# Editing a minibinder against the ABC transporter protein BraF-3

## The starting design and how it sits

The starting design is a 64-residue minibinder of three helices. Its target is BraF-3, the ATP-binding protein of a branched-chain amino acid ABC transporter from Archaeoglobaceae. All structures and outcomes described here are computed predictions that no experiment has verified.

Target sequence: MLRVIDLSKVYNGNVVLRGINLEVEGFVGIFGPNGSGKSTLLKIIAGLEKPTCGRIIFEGEDITAMKAEKIARMGISMVFQISRPFKNLSVVENIATPLLLSKRYREAMERAEEICEFVGLDALKEERAGKLSQGELRLLEIGRALAMQPKLLLLDEPFSGLDVENARRVRRILRKIKKEGVPALITAHRMKLLRDLADKSYEMRGGKLAEG

Starting design: MSRIERLRRRLEDLERRAAGLSEEIRNEVRILREVFNAVLEDEGYIPFYRLIADGAEKEMEEEE

Backbone model:
Amino acid sequence: MLRVIDLSKVYNGNVVLRGINLEVEGFVGIFGPNGSGKSTLLKIIAGLEKPTCGRIIFEGEDITAMKAEKIARMGISMVFQISRPFKNLSVVENIATPLLLSKRYREAMERAEEICEFVGLDALKEERAGKLSQGELRLLEIGRALAMQPKLLLLDEPFSGLDVENARRVRRILRKIKKEGVPALITAHRMKLLRDLADKSYEMRGGKLAEG
Amino acid sequence: MSRIERLRRRLEDLERRAAGLSEEIRNEVRILREVFNAVLEDEGYIPFYRLIADGAEKEMEEEE
């Protein structure tokens, strides 16, 4: 379980997050316009940026000052809004990259193939990632994050830029992840993208959260 | 030792050993080289690399 306690963030005098309080169990959604602070909140939880004040508690530990690498070891994985595939590697090789830093090649590739099937990319597992459509890249990014065996999944605008068919594919995979019991914090620009997926949703406006 | 320096060392070691070795080792070298090159070419890959669960910073040192 994740708890965010009175969390604020100021960039060069500009207040981006204003006393955020949030608990994440199951699937929690945050919707709001671009620039409202959603990505900043996720980056701070992941340890990529530090809050100006406030605290973050994950599984009973204060992670506020921890390095991003240690937070990832505790089981927090993030899917970024902007895709960064390794374009010259295959789909399955991309999904294997997080595993290869700690596991032998065969073990990493076997797990990556299981994940390819899970995210619906099995038919494309040998394709170069540079040839994937935007929707396929989103599924690849989710697969790469799953390779980290997350206890909490942070998803930054996972539906952004997707047509109806690809958004449905992403929703289906997120529902499978939910059924597996993996909690998630998901951002979106509109509430309707979170409907029937998130157990609870909040609106972020001007760096503040309100129940949606 | 930085995470990038450990990746560089692992890559160099694998490359040295890959000549005349199994396809699995050659493939691992190729994959890690692509990861390394991407990180060098685009700083936008750095956040992704930091979030790879290298919870084995101590464990990796012990396994070397």

On the binder's second helix, Ile31, Val35 and Ala38 cover a largely hydrophobic patch that includes target Phe86, Leu89, Thr97 and Leu100, with polar contacts alongside. On its third helix, Tyr45 and Phe48 also meet target Phe86, while Pro47 and Leu51 rest against target Leu48 and Phe80. The first helix contributes a salt bridge. Each round edits the best design so far, initially this one.

## Round 1: R3K

R3K renders the binder neither more nor less potent in predicted binding. Binder Arg3 forms a salt bridge with target Glu69, whereas lysine keeps the charge but finds no lasting partner. This bridge therefore seems dispensable, and the starting design stays.

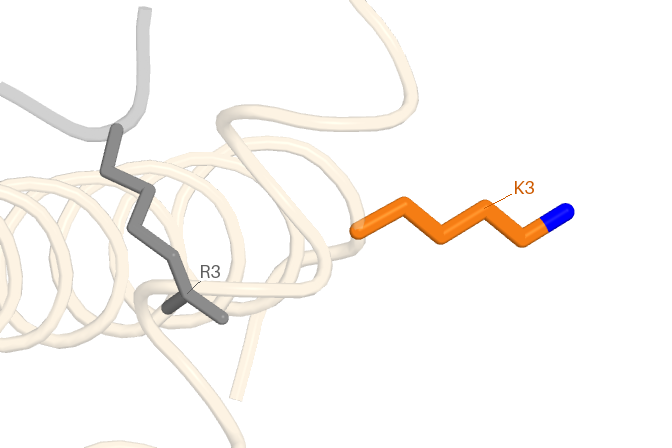
R3K, with the old binder laid onto the new pose, the old side chain gray and the new orange; target residues, blue elsewhere, are too distant to be drawn. Throughout, dashed lines are the polar contacts of just the one model drawn; the text goes by what most predictions agree on, which may be fewer bonds.

## Round 2: R50Q

With R50Q, predicted binding persists essentially unchanged. Arg50, on the binder's third helix, lies against target Glu69 and pairs with its charge; neutral glutamine only grazes target Leu48 and Glu69. Binder Glu34 also loses its packing against target Asn88. The ion pair appears to add little, perhaps because water competes for it, and the edit is not kept.

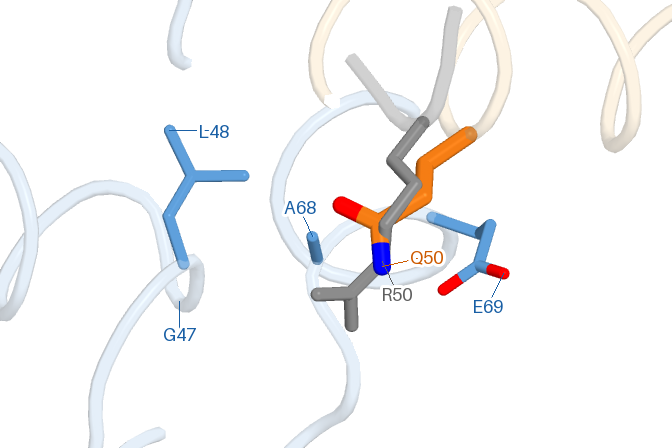
R50Q beside target Gly47, Leu48, Ala68 and Glu69.

## Round 3: E34F

For the binder carrying E34F, modelled association is disfavored relative to the starting design. Glu34, on the binder's second helix, hydrogen-bonds to target Asn88 and touches Leu89 in the same loop. Phenylalanine cannot make that bond, a plausible cause of the decline, although the variant cannot be placed reliably. Glutamate stays.

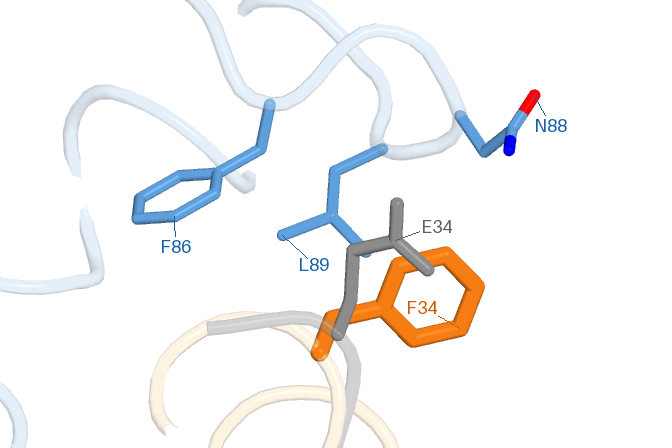
E34F beside target Phe86, Asn88 and Leu89.

## Round 4: E34F/D42K

E34F/D42K yields a binder expected to grip the target less firmly, and is set aside. Besides removing the hydrogen bond to target Asn88, it reverses the charge of binder Asp42, a loop residue paired with target Arg84. Repulsion is conceivable, but the pose is uncertain and E34F is already unfavorable alone.

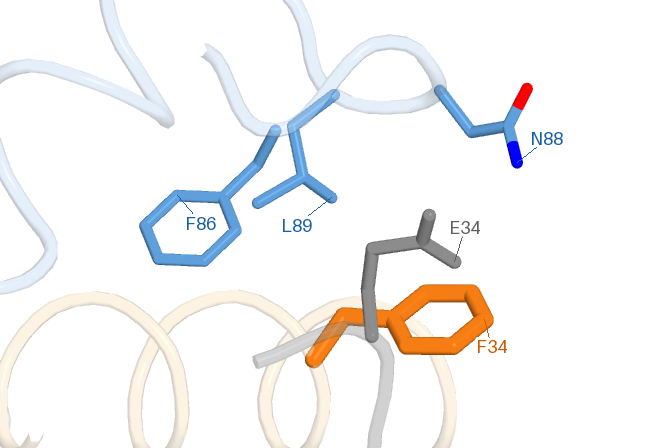
E34F near target Phe86, Asn88 and Leu89, with the variant laid onto the earlier pose.

## Round 5: P47E

With P47E in place, the target is predicted to be engaged better than by the starting design. Glutamate, near the start of the binder's third helix, preserves proline's contacts with target Leu48 and Phe80 and adds a salt bridge to target Lys43. Its methylene groups seem to serve the nonpolar surface while its carboxylate reaches the neighboring charge.

Binder Asp54, Ala56 and Lys58 also gain contacts with target Glu69, Leu101 and Arg73, respectively, while binder Arg50 loses its packing against that glutamate but keeps the salt bridge. P47E is carried forward.

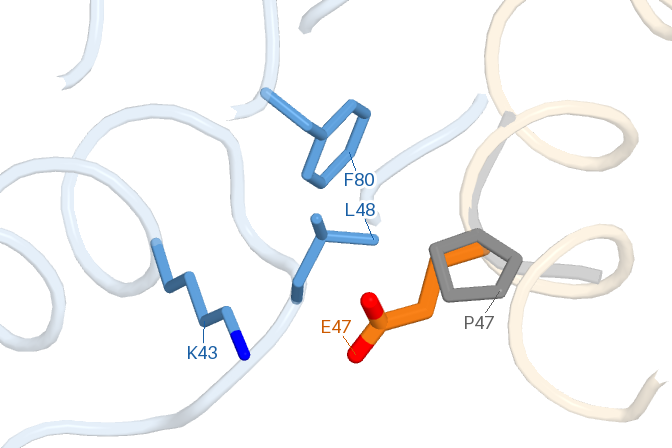
P47E beside target Lys43, Leu48 and Phe80.

## Round 6: A53R

According to the structural model, A53R decreases binding relative to the P47E design, so alanine stays. Binder Ala53, on the third helix, only brushes target Leu101. A long, charged side chain may fit poorly beside that leucine, though no dependable pose confirms it.

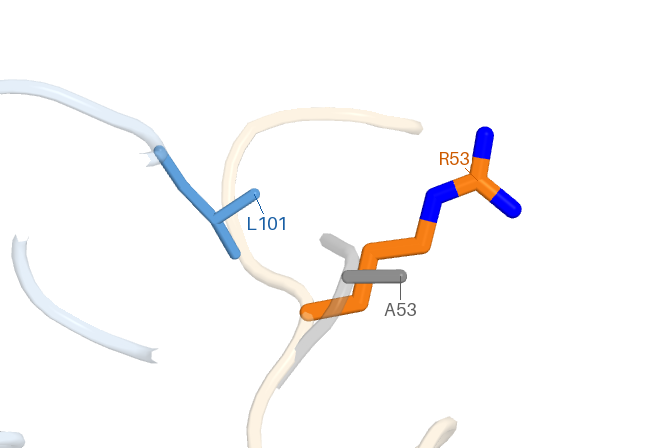
A53R beside target Leu101.

## Round 7: V35W

V35W renders the binder far less potent in predicted binding and is discarded. Val35, on the binder's second helix, nestles against target Phe86 and Thr97. The variant's placement is unresolved, but the much larger indole probably cannot fit there without pushing the helix away.

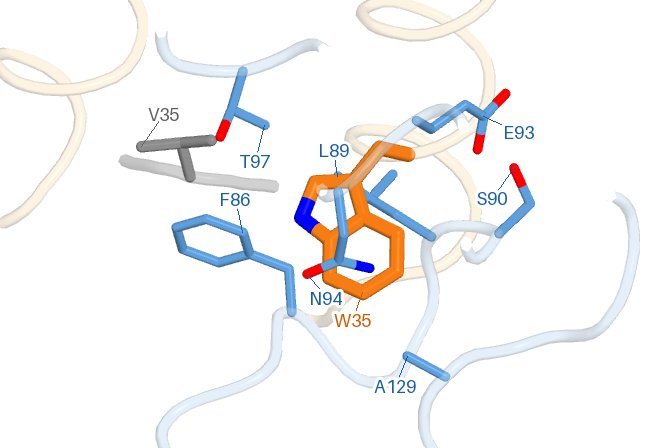
V35W laid onto the earlier pose, among target residues including Phe86, Leu89, Glu93 and Thr97.

## Round 8: R30Q/Y45W

With R30Q/Y45W, computed binding deteriorates sharply, and neither edit is kept. Binder Arg30 pairs with target Glu93, while binder Tyr45 lies along target Arg84, Pro85 and Phe86 and hydrogen-bonds to the proline's backbone. Glutamine removes the charge, and tryptophan replaces the phenol with a bulkier ring system. Either could be responsible, and the new contacts are unknown.

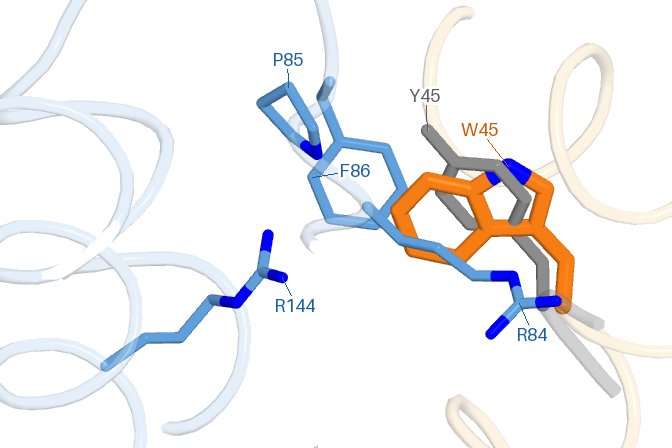
Y45W beside target Arg84, Pro85, Phe86 and Arg144.

## Round 9: R50I/A56D

For the binder carrying R50I/A56D, predicted association is on par with the best design so far. Binder position 50 trades its salt bridge for packing against target Leu48, Ala68 and Glu69, while binder Asp56 loses alanine's contact with target Leu101.

The pose shifts: binder Leu51 exchanges target Phe80 for Met148, and binder Phe48 and Ile52 part from target Arg144 and Pro98, respectively. Gains and losses may cancel, and the pair is not adopted.

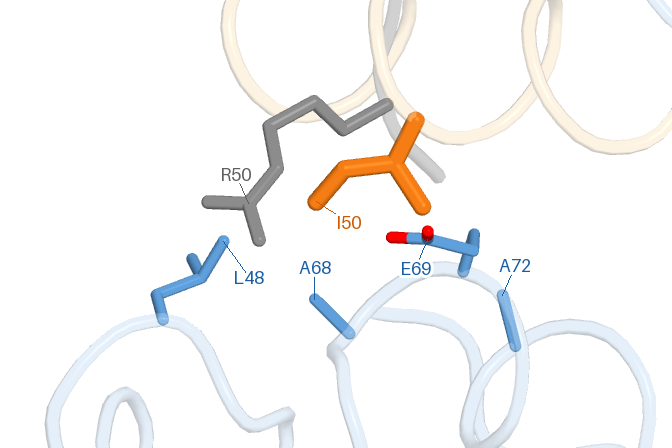
R50I beside target Leu48, Ala68, Glu69 and Ala72.

## Round 10: E24N/I52K

E24N/I52K yields a binder predicted to hold the target less firmly, and is dropped. Binder Glu24 touches target Tyr105 and pairs with target Arg106, a salt bridge asparagine cannot form. Binder Ile52 sits against target Pro98 and Met148, where lysine would bring charge into nonpolar surroundings. That burial could be costly, but the pose is doubtful and neither edit is isolated.

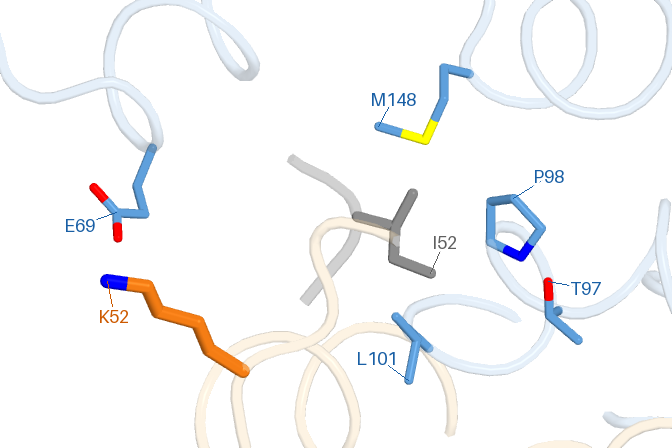
I52K laid onto the earlier pose, near target residues including Pro98, Leu101 and Met148.

## Round 11: R30H/Y45D

With R30H/Y45D in place, modelled engagement is far worse than with the best design so far, which stands. Histidine is shorter than binder Arg30 and mostly neutral, so it is probably a poor partner for target Glu93. Aspartate lacks the ring that binder Tyr45 lays against target Pro85 and Phe86. No trustworthy pose emerges, and the two effects cannot be separated.

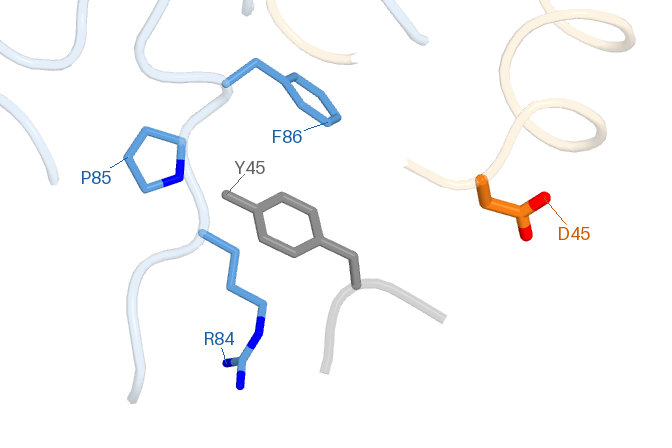
Y45D laid onto the earlier pose, beside target Arg84, Pro85 and Phe86.

## Round 12: F48S

The model indicates that F48S decreases binding, so phenylalanine is retained. Binder Phe48 presses against target Phe86 and Arg144. Although the variant's contacts are uncertain, a small, polar serine would likely leave the ring's space unfilled.

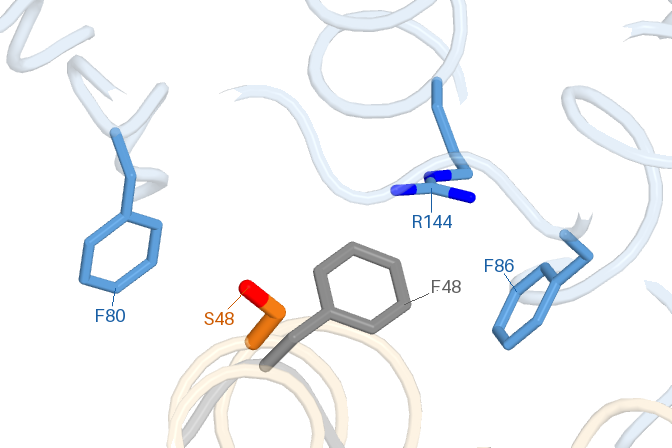
F48S beside target Phe80, Phe86 and Arg144.

## Round 13: F36Y

F36Y leaves the binder's predicted potency about the same and is not carried forward. Neither ring at this position on the binder's second helix makes persistent contact with the target, so the added hydroxyl presumably has nothing there to engage.

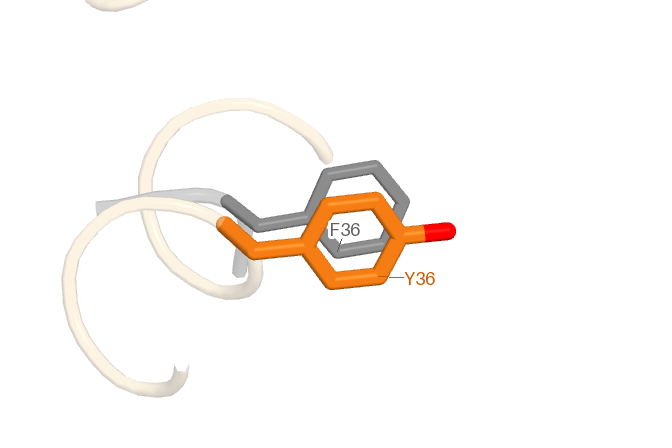
F36Y, with no target residue close enough to be drawn.

## Round 14: Y45L/E59V

With Y45L/E59V, predicted binding deteriorates, and both edits are discarded. Leucine is hydrophobic but cannot reproduce the hydrogen bond from binder Tyr45 to target Pro85. Binder Glu59 touches target Ser102, and valine is shorter and less suited to a helix. Either change may matter; the variant has no well-defined placement.

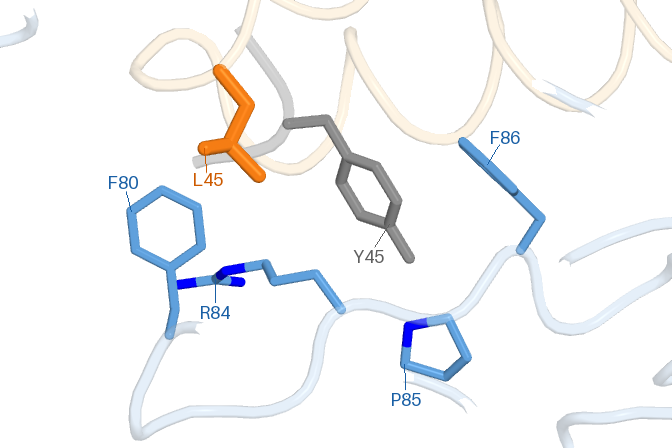
Y45L beside target Phe80, Arg84, Pro85 and Phe86.

## Round 15: E24M/E47D

For the binder carrying E24M/E47D, computed association is disfavored, so both glutamates stay. Methionine cannot replace binder Glu24 in its salt bridge to target Arg106. Aspartate keeps the charge of binder Glu47 but may be too short to reach target Lys43 while covering Leu48 and Phe80. Without a reliable pose, both explanations are tentative.

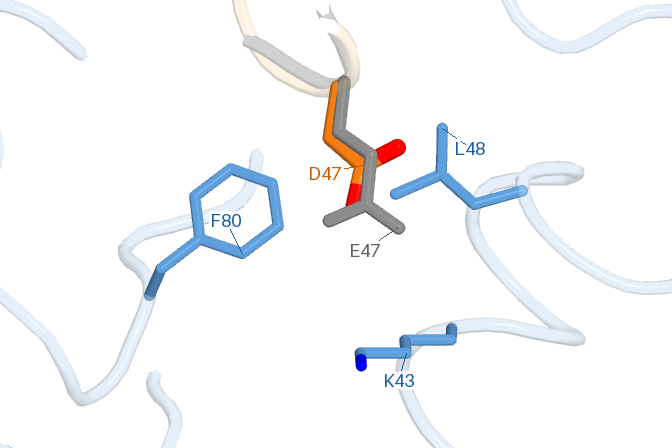
E47D beside target Lys43, Leu48 and Phe80.

## Round 16: N27D/E47L

N27D/E47L yields a binder with a weaker predicted grip and is not kept. Binder Asn27 lies against target Tyr105, where aspartate would set a charge beside the ring. Leucine at binder position 47 could suit target Leu48 and Phe80 but forfeits the bridge to target Lys43. The new arrangement, and each edit's share in the loss, remain unclear.

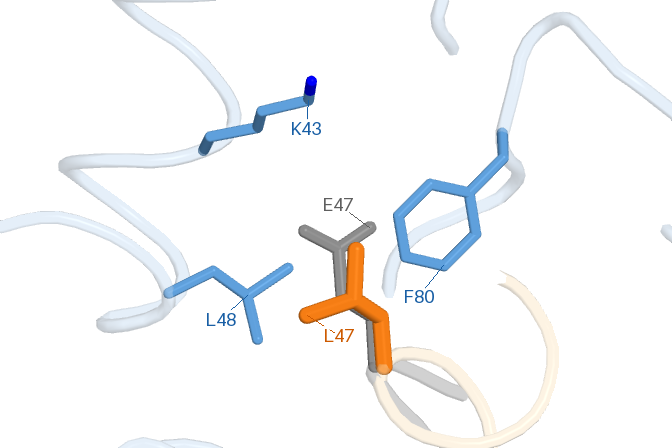
E47L beside target Lys43, Leu48 and Phe80.

## Round 17: E24N/L51H

With E24N/L51H in place, the target is predicted to be engaged far better than by the best design so far, and both edits are kept. Binder Asn24 stays against target Tyr105 without the bridge to target Arg106. Binder His51 meets target Leu101, whereas leucine lay on target Leu48 and Phe80.

The pose shifts, bringing binder Glu28 onto target Tyr105 and binder Ile31 and Phe48 onto target Thr97. Binder Val35, Ala38 and Tyr45 lose contact with target Thr97, Phe86 and Arg84, respectively. The gain plausibly reflects this reseating. Since E24N also occurs in an unfavorable pair, L51H may be important, but neither is tested alone.

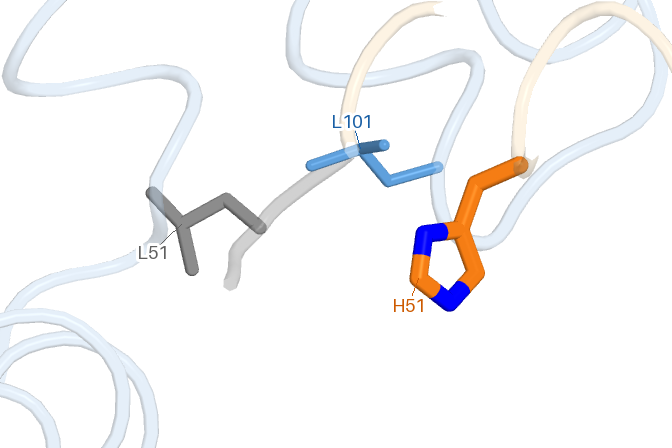
L51H beside target Leu101, with the old binder laid onto the new pose.

## The design carrying E24N/P47E/L51H

The best design overall carries E24N/P47E/L51H. It is predicted to bind far better than the starting design, with a confidently modelled interface.

Final design: MSRIERLRRRLEDLERRAAGLSENIRNEVRILREVFNAVLEDEGYIEFYRHIADGAEKEMEEEE

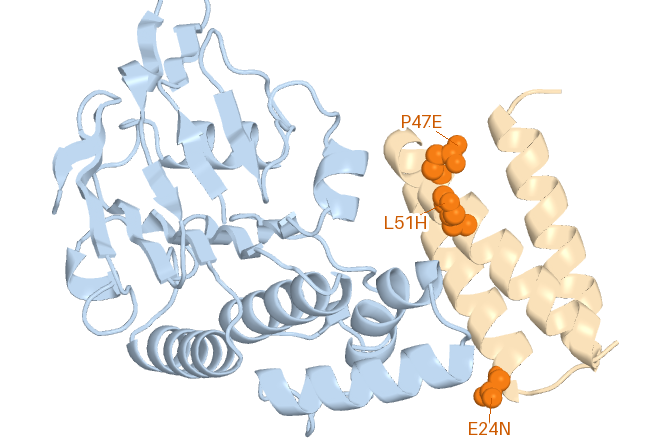
The whole final complex, with the target pale blue, the binder pale orange and side chains that differ from the start as orange spheres.

## What this target wants from a binder

The predictions favor hydrophobic cover over target Phe86, Leu89 and the helical surface of Thr97, Pro98, Leu100 and Leu101. The binder supplies aliphatic Ile31, Val35 and Ile52 and the rings of Phe48 and His51. Polar residues line the edge: binder Asn24, Asn27 and Glu28 meet target Tyr105, binder Arg30 pairs with target Glu93, binder Glu34 hydrogen-bonds to target Asn88, and binder Glu59 and Glu62 engage target Arg104.

In the earlier pose, the predictions favor glutamate at binder position 47 and disfavor every pair that replaces binder Tyr45, although neither residue is among the final interface's main contacts. Binder positions 3, 36 and 50 tolerate the substitutions tried. In the binder, the predictions argue against great bulk at position 35, a small polar residue at 48, phenylalanine at 34, arginine at 53 and, less certainly, a charge at 52.